The starting design was a 112-residue nanobody modelled against Cmr5, a CRISPR type III-B/RAMP module-associated protein from Blautia.

Target sequence, possibly a single domain: MKNNEKFQTDVEMVPKALRDQAQTREPEEEAIGLYRKFTTTKQEPVRLAAALRGFFLPEAEDQEKEAYGIYLKSRIRPAVEALIDGDDVEKLEELESLGWLDGKNLDSFIRIARQKQKNAALVWFLHLKKEKNGFKDRDFSL

Starting nanobody: EVQLVESGGGLVQAGGSLRLSCVASGITEQSFRMAWYRQPPGNERDWVATILDDDTFYADSVKGRFTVSRDNAKNTLYLQMNSLEPEDTATYYCWDVANKIWGQGTLVTVSS

Backbone model:
Amino acid sequence: MKNNEKFQTDVEMVPKALRDQAQTREPEEEAIGLYRKFTTTKQEPVRLAAALRGFFLPEAEDQEKEAYGIYLKSRIRPAVEALIDGDDVEKLEELESLGWLDGKNLDSFIRIARQKQKNAALVWFLHLKKEKNGFKDRDFSL
Amino acid sequence: EVQLVESGGGLVQAGGSLRLSCVASGITEQSFRMAWYRQPPGNERDWVATILDDDTFYADSVKGRFTVSRDNAKNTLYLQMNSLEPEDTATYYCWDVANKIWGQGTLVTVSS
């Protein structure tokens, strides 16, 4: 429990530091720096944050994006929790379009979004849950 | 100069096992950040497994059957492949994740 609380705190703080560093770099230099951080860090929250930012960076090379994707998919629960912290529906939609969100954790993500008052993410997860349960809704409405 | 050489491929019957090796030569890193990919005949290269230091990751299609391991003293990455199926037929490549370097590949053929 204490380790999970520290991990969640690090997940919230590290993306801000990466964003602040990005404001001083050209896009290609940011992509190179993110990949170097991703491959060299031994701190899991730093690796996760670098992968999340790097995966969505258009300047990332195809092989870099694949490496980020492999990591993010294997760490999908903390990746989604980090996107909830940023209320980042656009990236959440992208992960869903890739088929990486399977629904088993939806109630947990809804609770997290509600507790942290991340309203766009909360609404998005509620819609996603309804869509995945759509056959039940149709049965009841008839 | 870093070079990667795969070995251990060959012909094996379904249900069999093989162990692939990837030897890294040159002055290399102190931590292992390597991956295995495979390219089935006529298809694109698919990810198989990754090791990032002490963490290992596997494609769903091989999880439970394949195991990646390393010998840091020999700068060697291994892929133990068990319960092989014809769909595992491919050229297997190792990939240095940090340096973005591919090996030459080793062919694995799994027959019925």
């Amino acid at each position: 429990m204490k380790n999970n609380e520290k991990f969640q705190t690090d997940v919230e703080m590290v993306p801000k530091a990466l964003r602040d560093q990005a404001q001083t770099r050209e896009p290609e230099e940011e992509a190179i720096g993110l990949y170097r951080k991703f491959t060299t860090t031994k701190q899991e929250p730093v690796r996760l944050a670098a992968a999340l930012r790097g995966f969505f960076l258009p300047e990332a090379e195809d092989q870099e994006k694949e490496a980020y994707g492999i990591y993010l998919k294997s760490r999908i629960r903390p990746a989604v929790e980090a996107l909830i912290d940023g209320d980042d529906v656009e990236k959440l939609e992208e992960l869903e379009s890739l088929g990486w969100l399977d629904g088993k954790n939806l109630d947990s993500f809804i609770r997290i979004a509600r507790q942290k008052q991340k309203n766009a993410a909360l609404v998005w997860f509620l819609h996603l849950k309804k869509e995945k349960n759509g056959f039940k809704d149709r049965d009841f409405s008839l | 100069e870093v070079q990667l050489v795969e070995s251990g491929g060959g012909l094996v019957q379904a249900g069999g096992s093989l162990r692939l090796s990837c030897v890294a030569s040159g002055i290399t890193e102190q931590s292992f950040r390597m991956a295995w990919y495979r390219q089935p005949p006529g298809n694109e290269r698919d990810w198989v497994a990754t090791i990032l230091d002490d963490d290992t990751f596997y494609a769903d299609s091989v999880k439970g059957r394949f195991t990646v391991s390393r010998d840091n003293a020999k700068n060697t990455l291994y892929l133990q492949m068990n319960s092989l199926e014809p769909e595992d037929t491919a050229t297997y490549y190792c990939w240095d994740v940090a340096n973005k370097i591919w090996g030459q590949g080793t062919l694995v053929t799994v027959s019925s």

All structures and binding outcomes here were computed, not measured. Residues are numbered sequentially along each chain, without an antibody numbering scheme.

The nanobody sat against a largely helical surface. Its CDR1 touched target Thr39, while CDR2 met target Arg47, Tyr71, Ser74 and Arg75. In CDR3, Trp95 rested on target Gln63, the Val97 backbone hydrogen-bonded to target Tyr35, and Lys100 formed salt bridges with target Glu61 and Glu64. Framework residues Tyr37 and Trp47 lay against target Glu66 and Ile70, respectively. This was the first working design.

## Design 1: position 52

In CDR2, leucine 52, which lay against target Arg47, was changed to phenylalanine. Predicted binding fell far below that of the working design. No reliable pose emerged, perhaps because the rigid ring did not fit among these neighbors.

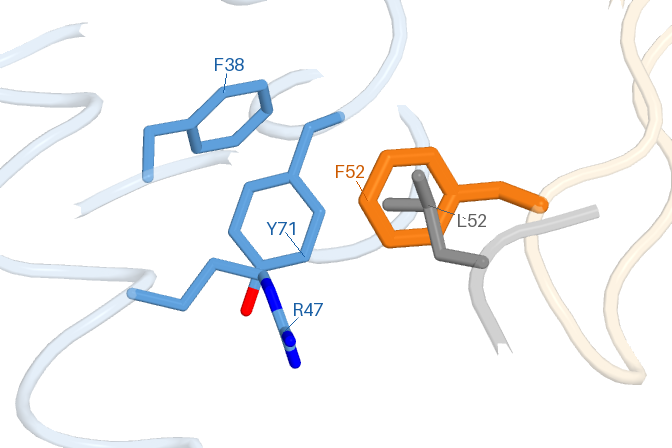
Leucine 52 to phenylalanine near target Phe38, Arg47 and Tyr71, with the old side chain gray, the new one orange and target residues blue. These views use one predicted model apiece and draw its polar contacts as dashes; the text counts only contacts that most of the models share.

## Design 2: positions 33 and 50

Arginine 33 in CDR1 became aspartate, and threonine 50 in CDR2 became leucine. The arginine had touched target Thr39 and hydrogen-bonded to its backbone; the threonine only grazed target Ile70. The pair was predicted to weaken binding greatly. The complex could not be modelled reliably, and either the charge reversal or the added bulk might have been responsible.

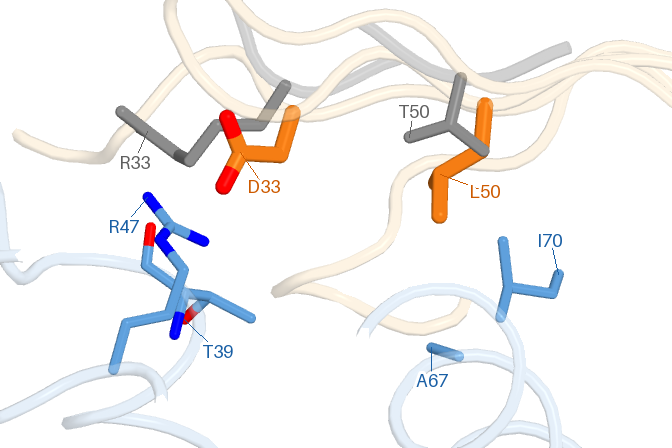
Arginine 33 to aspartate and threonine 50 to leucine, with target Thr39, Arg47, Ala67 and Ile70.

## Design 3: position 52

Leucine 52, beside target Arg47, was next changed to tyrosine. Modelled binding was much weaker. Again no dependable pose was found, suggesting that these surroundings accommodated an aromatic ring poorly.

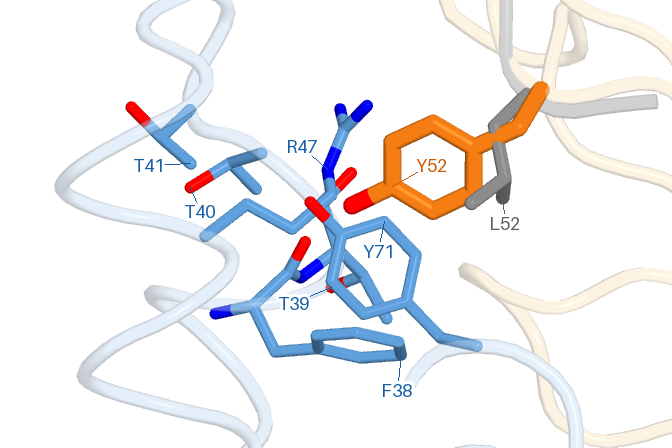
Leucine 52 to tyrosine, overlaid on the earlier pose near target Phe38, Arg47 and Tyr71.

## Design 4: positions 53 and 55

In CDR2, aspartate 53 became tryptophan and aspartate 55 became asparagine. They had formed salt bridges with target Arg47 and Arg75, respectively, although Asp55 also sat near the like-charged target Glu44. The mutations made for a far better predicted binder, and both were carried forward.

Trp53 lay against target Thr40, Lys42 and Arg47 and hydrogen-bonded to the Thr39 backbone, a bond that binder Arg33 lost. Asn55 hydrogen-bonded to target Glu44. Broader packing and relief of charge repulsion probably outweighed the lost salt bridges, though neither mutation was tested alone.

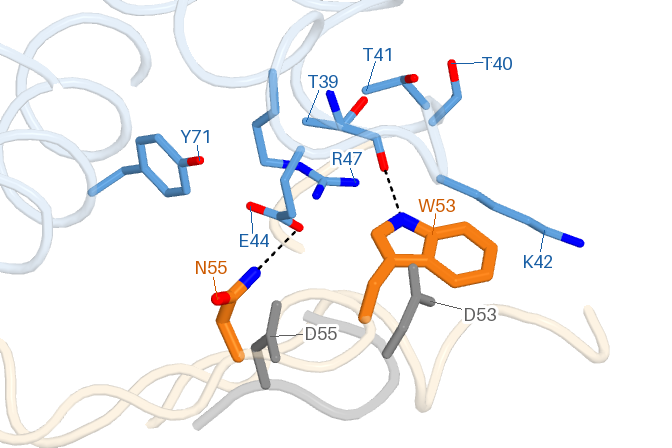
Aspartate 53 to tryptophan and aspartate 55 to asparagine, with target Thr39, Thr40, Lys42, Glu44 and Arg47.

## Design 5: positions 57 and 98

Phenylalanine 57 in CDR2, now touching target Ile70, Tyr71 and Ser74, became threonine. Alanine 98 in CDR3, against target Thr39, became serine. Predicted binding dropped sharply. The placement was uncertain, but small polar side chains may have been poor substitutes at these nonpolar contacts.

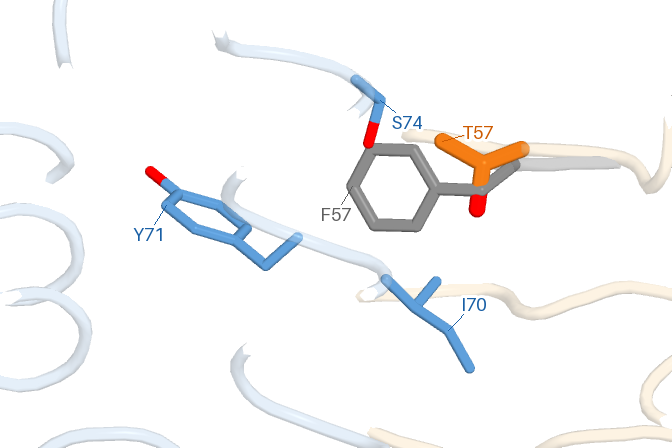
Phenylalanine 57 to threonine, overlaid on the earlier pose near target Ile70, Tyr71 and Ser74.

## Design 6: positions 57 and 97

Phenylalanine 57 was changed to methionine, and CDR3 valine 97, whose backbone bonded to target Tyr35, to tyrosine. The calculation placed this design far below the working design. Without a trustworthy pose, the loss could not be traced to either mutation.

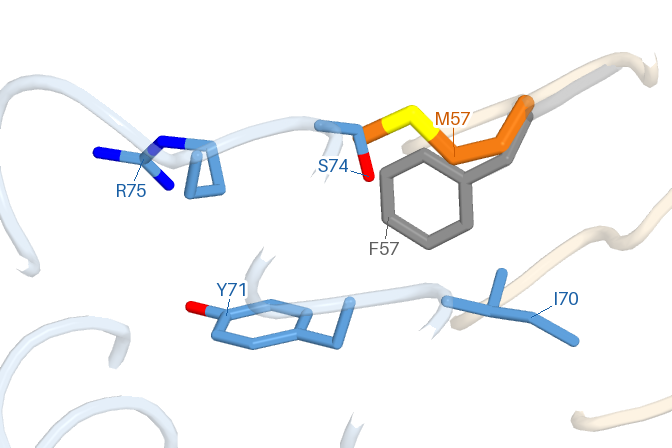
Phenylalanine 57 to methionine, overlaid on the earlier pose near target Ile70, Tyr71, Ser74 and Arg75.

## Design 7: positions 53 and 57

Tryptophan 53, spread over the target's Thr39 to Arg47 region, became tyrosine, while phenylalanine 57, beside target Tyr71, became lysine. Binding was predicted to be much weaker. No clear pose resulted; a smaller ring, or a positive charge near target Arg75, could have contributed.

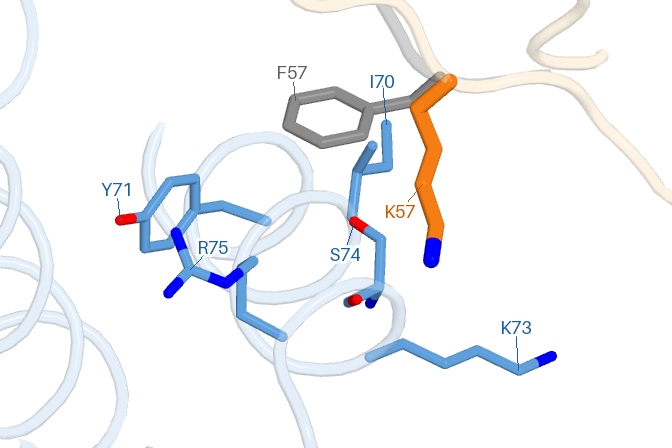
Phenylalanine 57 to lysine, overlaid on the earlier pose near target Ile70, Tyr71, Lys73, Ser74 and Arg75.

## Design 8: positions 52 and 55

Leucine 52, now touching target Phe38 and Arg47, became phenylalanine, and asparagine 55, bonded to target Glu44, became valine. Modelled binding weakened greatly. The pose was unresolved, but valine's side chain cannot hydrogen-bond, and the ring may again have been crowded.

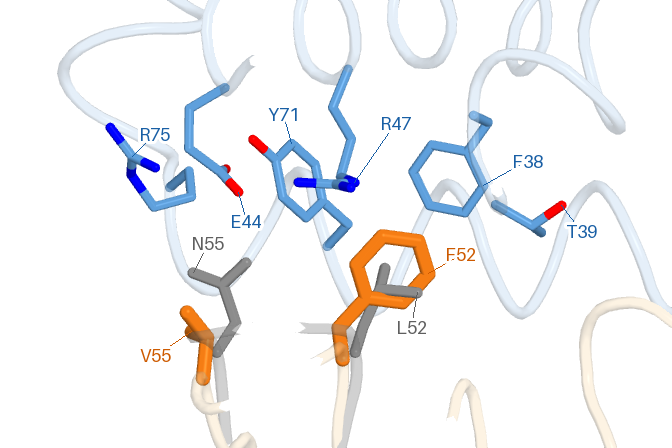
Leucine 52 to phenylalanine and asparagine 55 to valine, overlaid on the earlier pose near target Phe38, Glu44, Arg47 and Tyr71.

## Design 9: positions 98 and 100

Alanine 98, against target Thr39, became lysine. Lysine 100, which touched target Tyr35 and paired with Glu61 and Glu64, became leucine. The result was a far worse predicted binder. It had no reliable pose, plausibly because leucine cannot form salt bridges, although the long lysine at 98 may also have interfered.

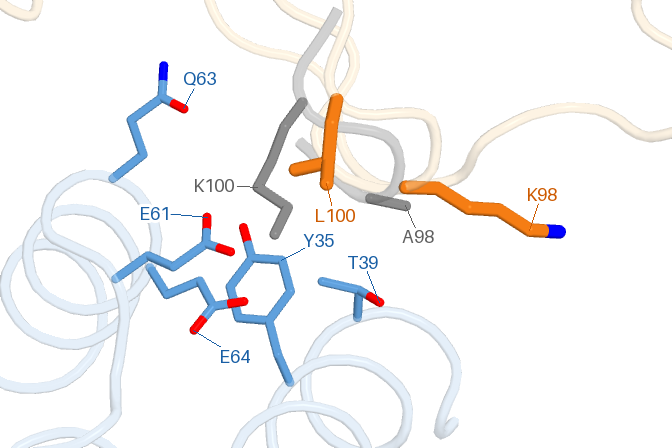
Alanine 98 to lysine and lysine 100 to leucine, overlaid on the earlier pose near target Tyr35, Thr39, Glu61 and Glu64.

## Design 10: position 52

Leucine 52, against target Phe38 and Arg47, was changed to phenylalanine alone. Predicted binding was greatly reduced, with no settled pose. This mutation was therefore harmful here even without the valine of design 8.

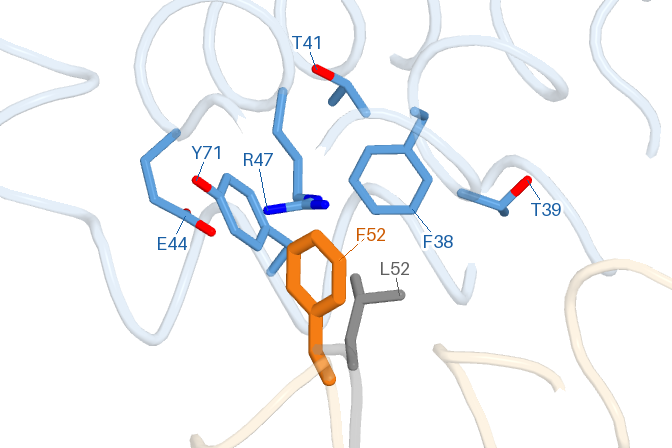
Leucine 52 to phenylalanine, overlaid on the earlier pose near target Phe38, Arg47 and Tyr71.

## Design 11: positions 33 and 57

Arginine 33, resting on target Thr39, became tyrosine, and phenylalanine 57, against target Ile70, Tyr71 and Ser74, became leucine. The pair was predicted to strengthen binding and joined the working design.

Tyr33 touched target Phe38 as well as Thr39, while Leu57 kept only Ser74. Binder Leu52 traded target Phe38 for Tyr71, and binder Trp53 left target Arg47 and moved its hydrogen bond to the Thr41 backbone. Aromatic packing on Phe38 may have helped, but the two mutations' contributions could not be separated.

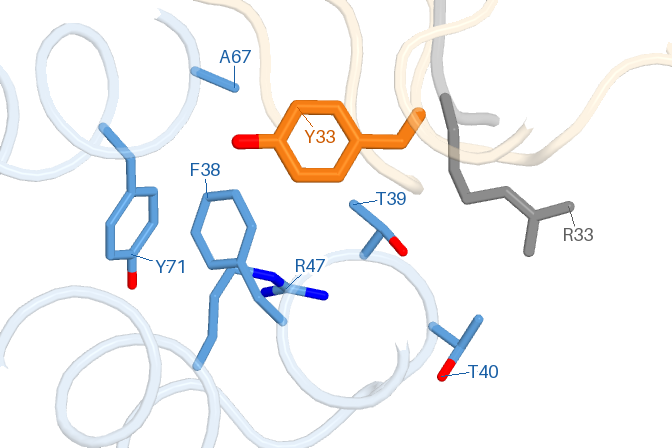
Arginine 33 to tyrosine, with target Phe38, Thr39, Arg47 and Tyr71.

## Design 12: positions 50 and 98

Threonine 50, at the fringe of target Ile70, became tyrosine, and alanine 98, against target Thr39, became aspartate. The design fell far below the working design in predicted binding. No convincing pose was obtained; excess bulk at 50 or a partly buried charge at 98 could explain this.

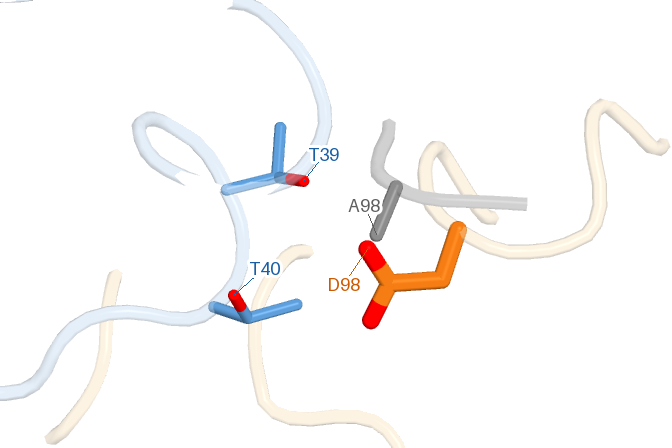
Alanine 98 to aspartate, overlaid on the earlier pose near target Thr39 and Thr40.

## Design 13: positions 33 and 53

Tyrosine 33, on target Phe38 and Thr39, became tryptophan. Tryptophan 53, which touched target Lys42 and bonded to the Thr41 backbone, became glycine. Predicted binding weakened greatly. Trp33 kept the tyrosine's contacts and added target Arg47, but Gly53 made no stable contact, and binder Asn55 lost its bond to target Glu44. Removing the large side chain at 53 was the likelier cause.

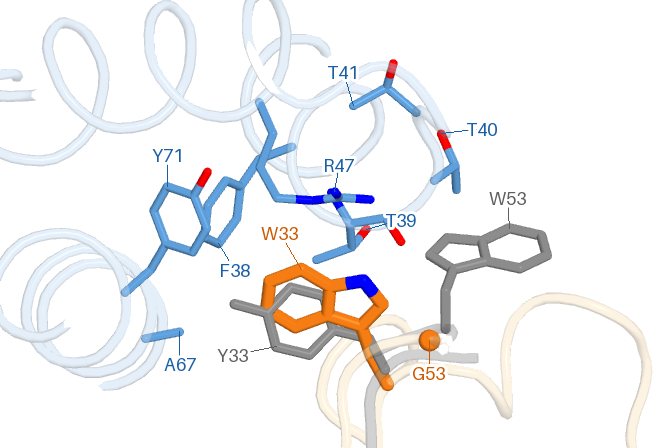
Tyrosine 33 to tryptophan and tryptophan 53 to glycine, with target Phe38, Thr39, Thr41 and Arg47.

## Design 14: positions 57 and 98

Leucine 57, on target Ser74, became methionine, and alanine 98, on target Thr39, became threonine. Modelled binding was essentially unchanged, and the working design was retained. Both replacements preserved those contacts. The hydrogen bonds from binder Trp53 to target Thr41 and binder Asn55 to target Glu44 disappeared, suggesting that neither was indispensable.

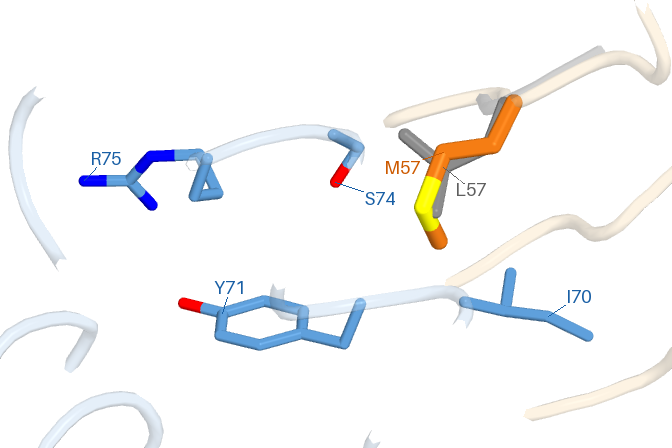
Leucine 57 to methionine, with target Ile70, Tyr71, Ser74 and Arg75.

## Design 15: position 55

Asparagine 55, hydrogen-bonded to target Glu44, was changed to tyrosine. This made for a worse predicted binder. Tyr55 merely leaned on Glu44, and binder Trp53 lost its bond to target Thr41. Since design 14 tolerated losing the same bonds, the ring's bulk may have mattered more.

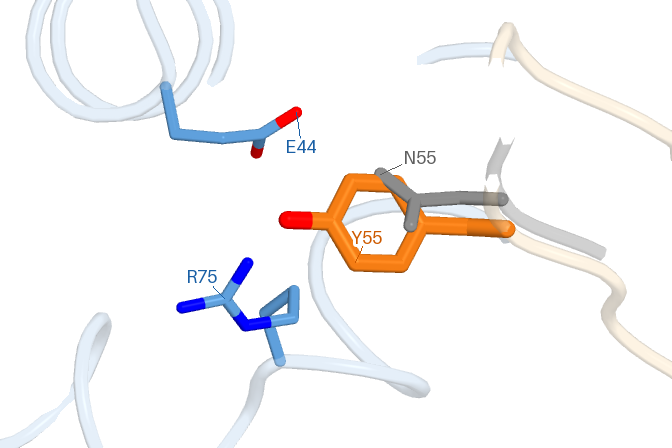
Asparagine 55 to tyrosine, with target Glu44 and Arg75.

## Design 16: positions 57 and 95

Leucine 57, on target Ser74, became tryptophan, and CDR3 tryptophan 95, on target Gln63, became serine. Predicted binding was reduced. Trp57 met target Ile70 instead, and Ser95 made no lasting contact. Binder Tyr37 lost a hydrogen bond to target Glu66, and binder Leu52 left target Tyr71. Either mutation might have unsettled the fit.

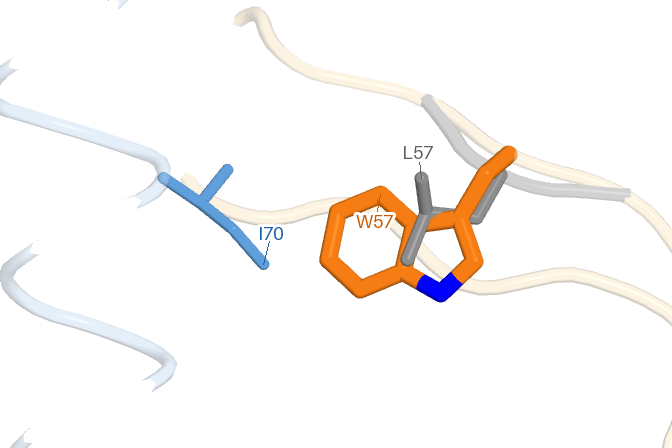
Leucine 57 to tryptophan near target Ile70, with the old binder overlaid on the new pose.

## Design 17: position 52

Leucine 52, now touching target Arg47 and Tyr71, was changed to phenylalanine. Predicted binding rose above that of the working design, and the mutation was kept.

Phe52 held both contacts, and binder Asn55 gained a hydrogen bond to target Arg75. An aromatic face suits both arginine and tyrosine neighbors. Only positions 33 and 57 differed from design 10, so their mutations evidently changed what position 52 could accept, perhaps because the smaller Leu57 left room beside target Tyr71.

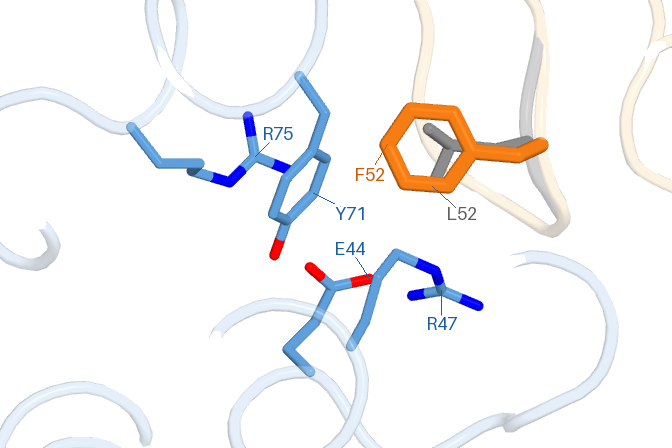
Leucine 52 to phenylalanine, with target Glu44, Arg47, Tyr71 and Arg75.

## Design 18: positions 33 and 53

Tyrosine 33, on target Phe38 and Thr39, became asparagine, and tryptophan 53, at target Thr41 and Lys42, became tyrosine. Binding was predicted to weaken greatly. Asn33 hydrogen-bonded to the target Thr39 backbone but gave up the packing, although binder Phe52 now reached target Phe38. Tyr53 kept Lys42 without the Thr41 bond. Reduced aromatic surface at either position probably contributed.

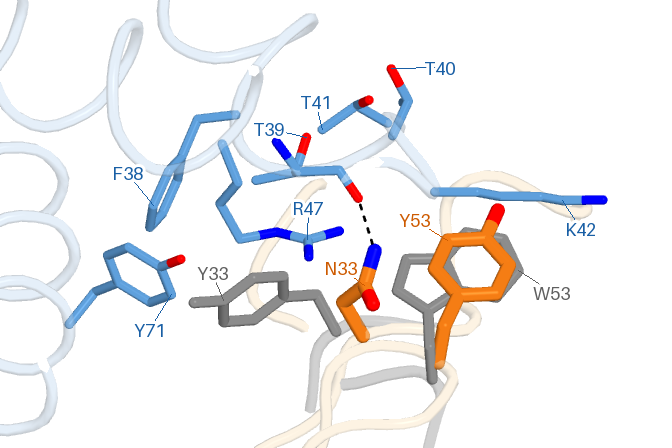
Tyrosine 33 to asparagine and tryptophan 53 to tyrosine, with target Phe38, Thr39, Thr41 and Lys42.

## What the target favors

Design 17 was the best overall, with a confidently modelled interface and far better predicted binding than the start. It carried Tyr33, Phe52, Trp53, Asn55 and Leu57.

Final nanobody: EVQLVESGGGLVQAGGSLRLSCVASGITEQSFYMAWYRQPPGNERDWVATIFWDNTLYADSVKGRFTVSRDNAKNTLYLQMNSLEPEDTATYYCWDVANKIWGQGTLVTVSS

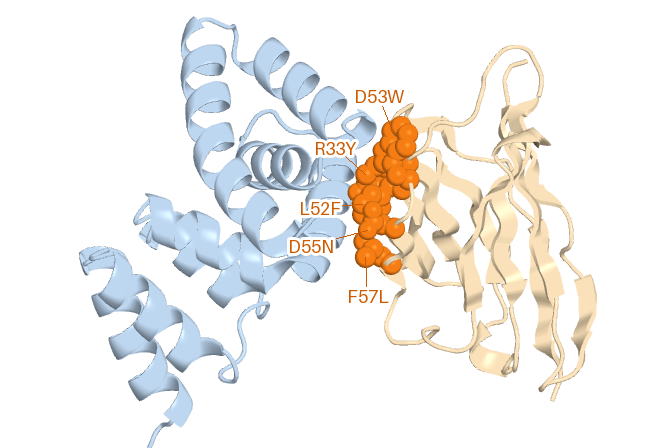
The final complex, with the target pale blue, the binder pale orange and side chains differing from the start as orange spheres.

The predictions favored aromatic packing from CDR1 and CDR2: Tyr33 on target Phe38 and Thr39, Trp53 at target Thr41 and Lys42, and Phe52 against target Arg47 and Tyr71. Phe52 helped only once Tyr33 and Leu57 were present. Position 55 suited a small, neutral hydrogen-bonding residue near target Glu44 and Arg75, and position 57 a medium-sized nonpolar one on target Ser74.

The favored designs also retained Lys100 for target Glu61 and Glu64, Trp95 on target Gln63, the Val97 backbone bond to target Tyr35, a small uncharged residue at 98, and the framework contacts of Tyr37 and Trp47. The predictions argued against a bulky ring at 55 and, less firmly because the mutations came in pairs, against shrinking Trp53 or Trp95, enlarging Thr50, placing a charge at 57 or 98, or removing the charge of Lys100.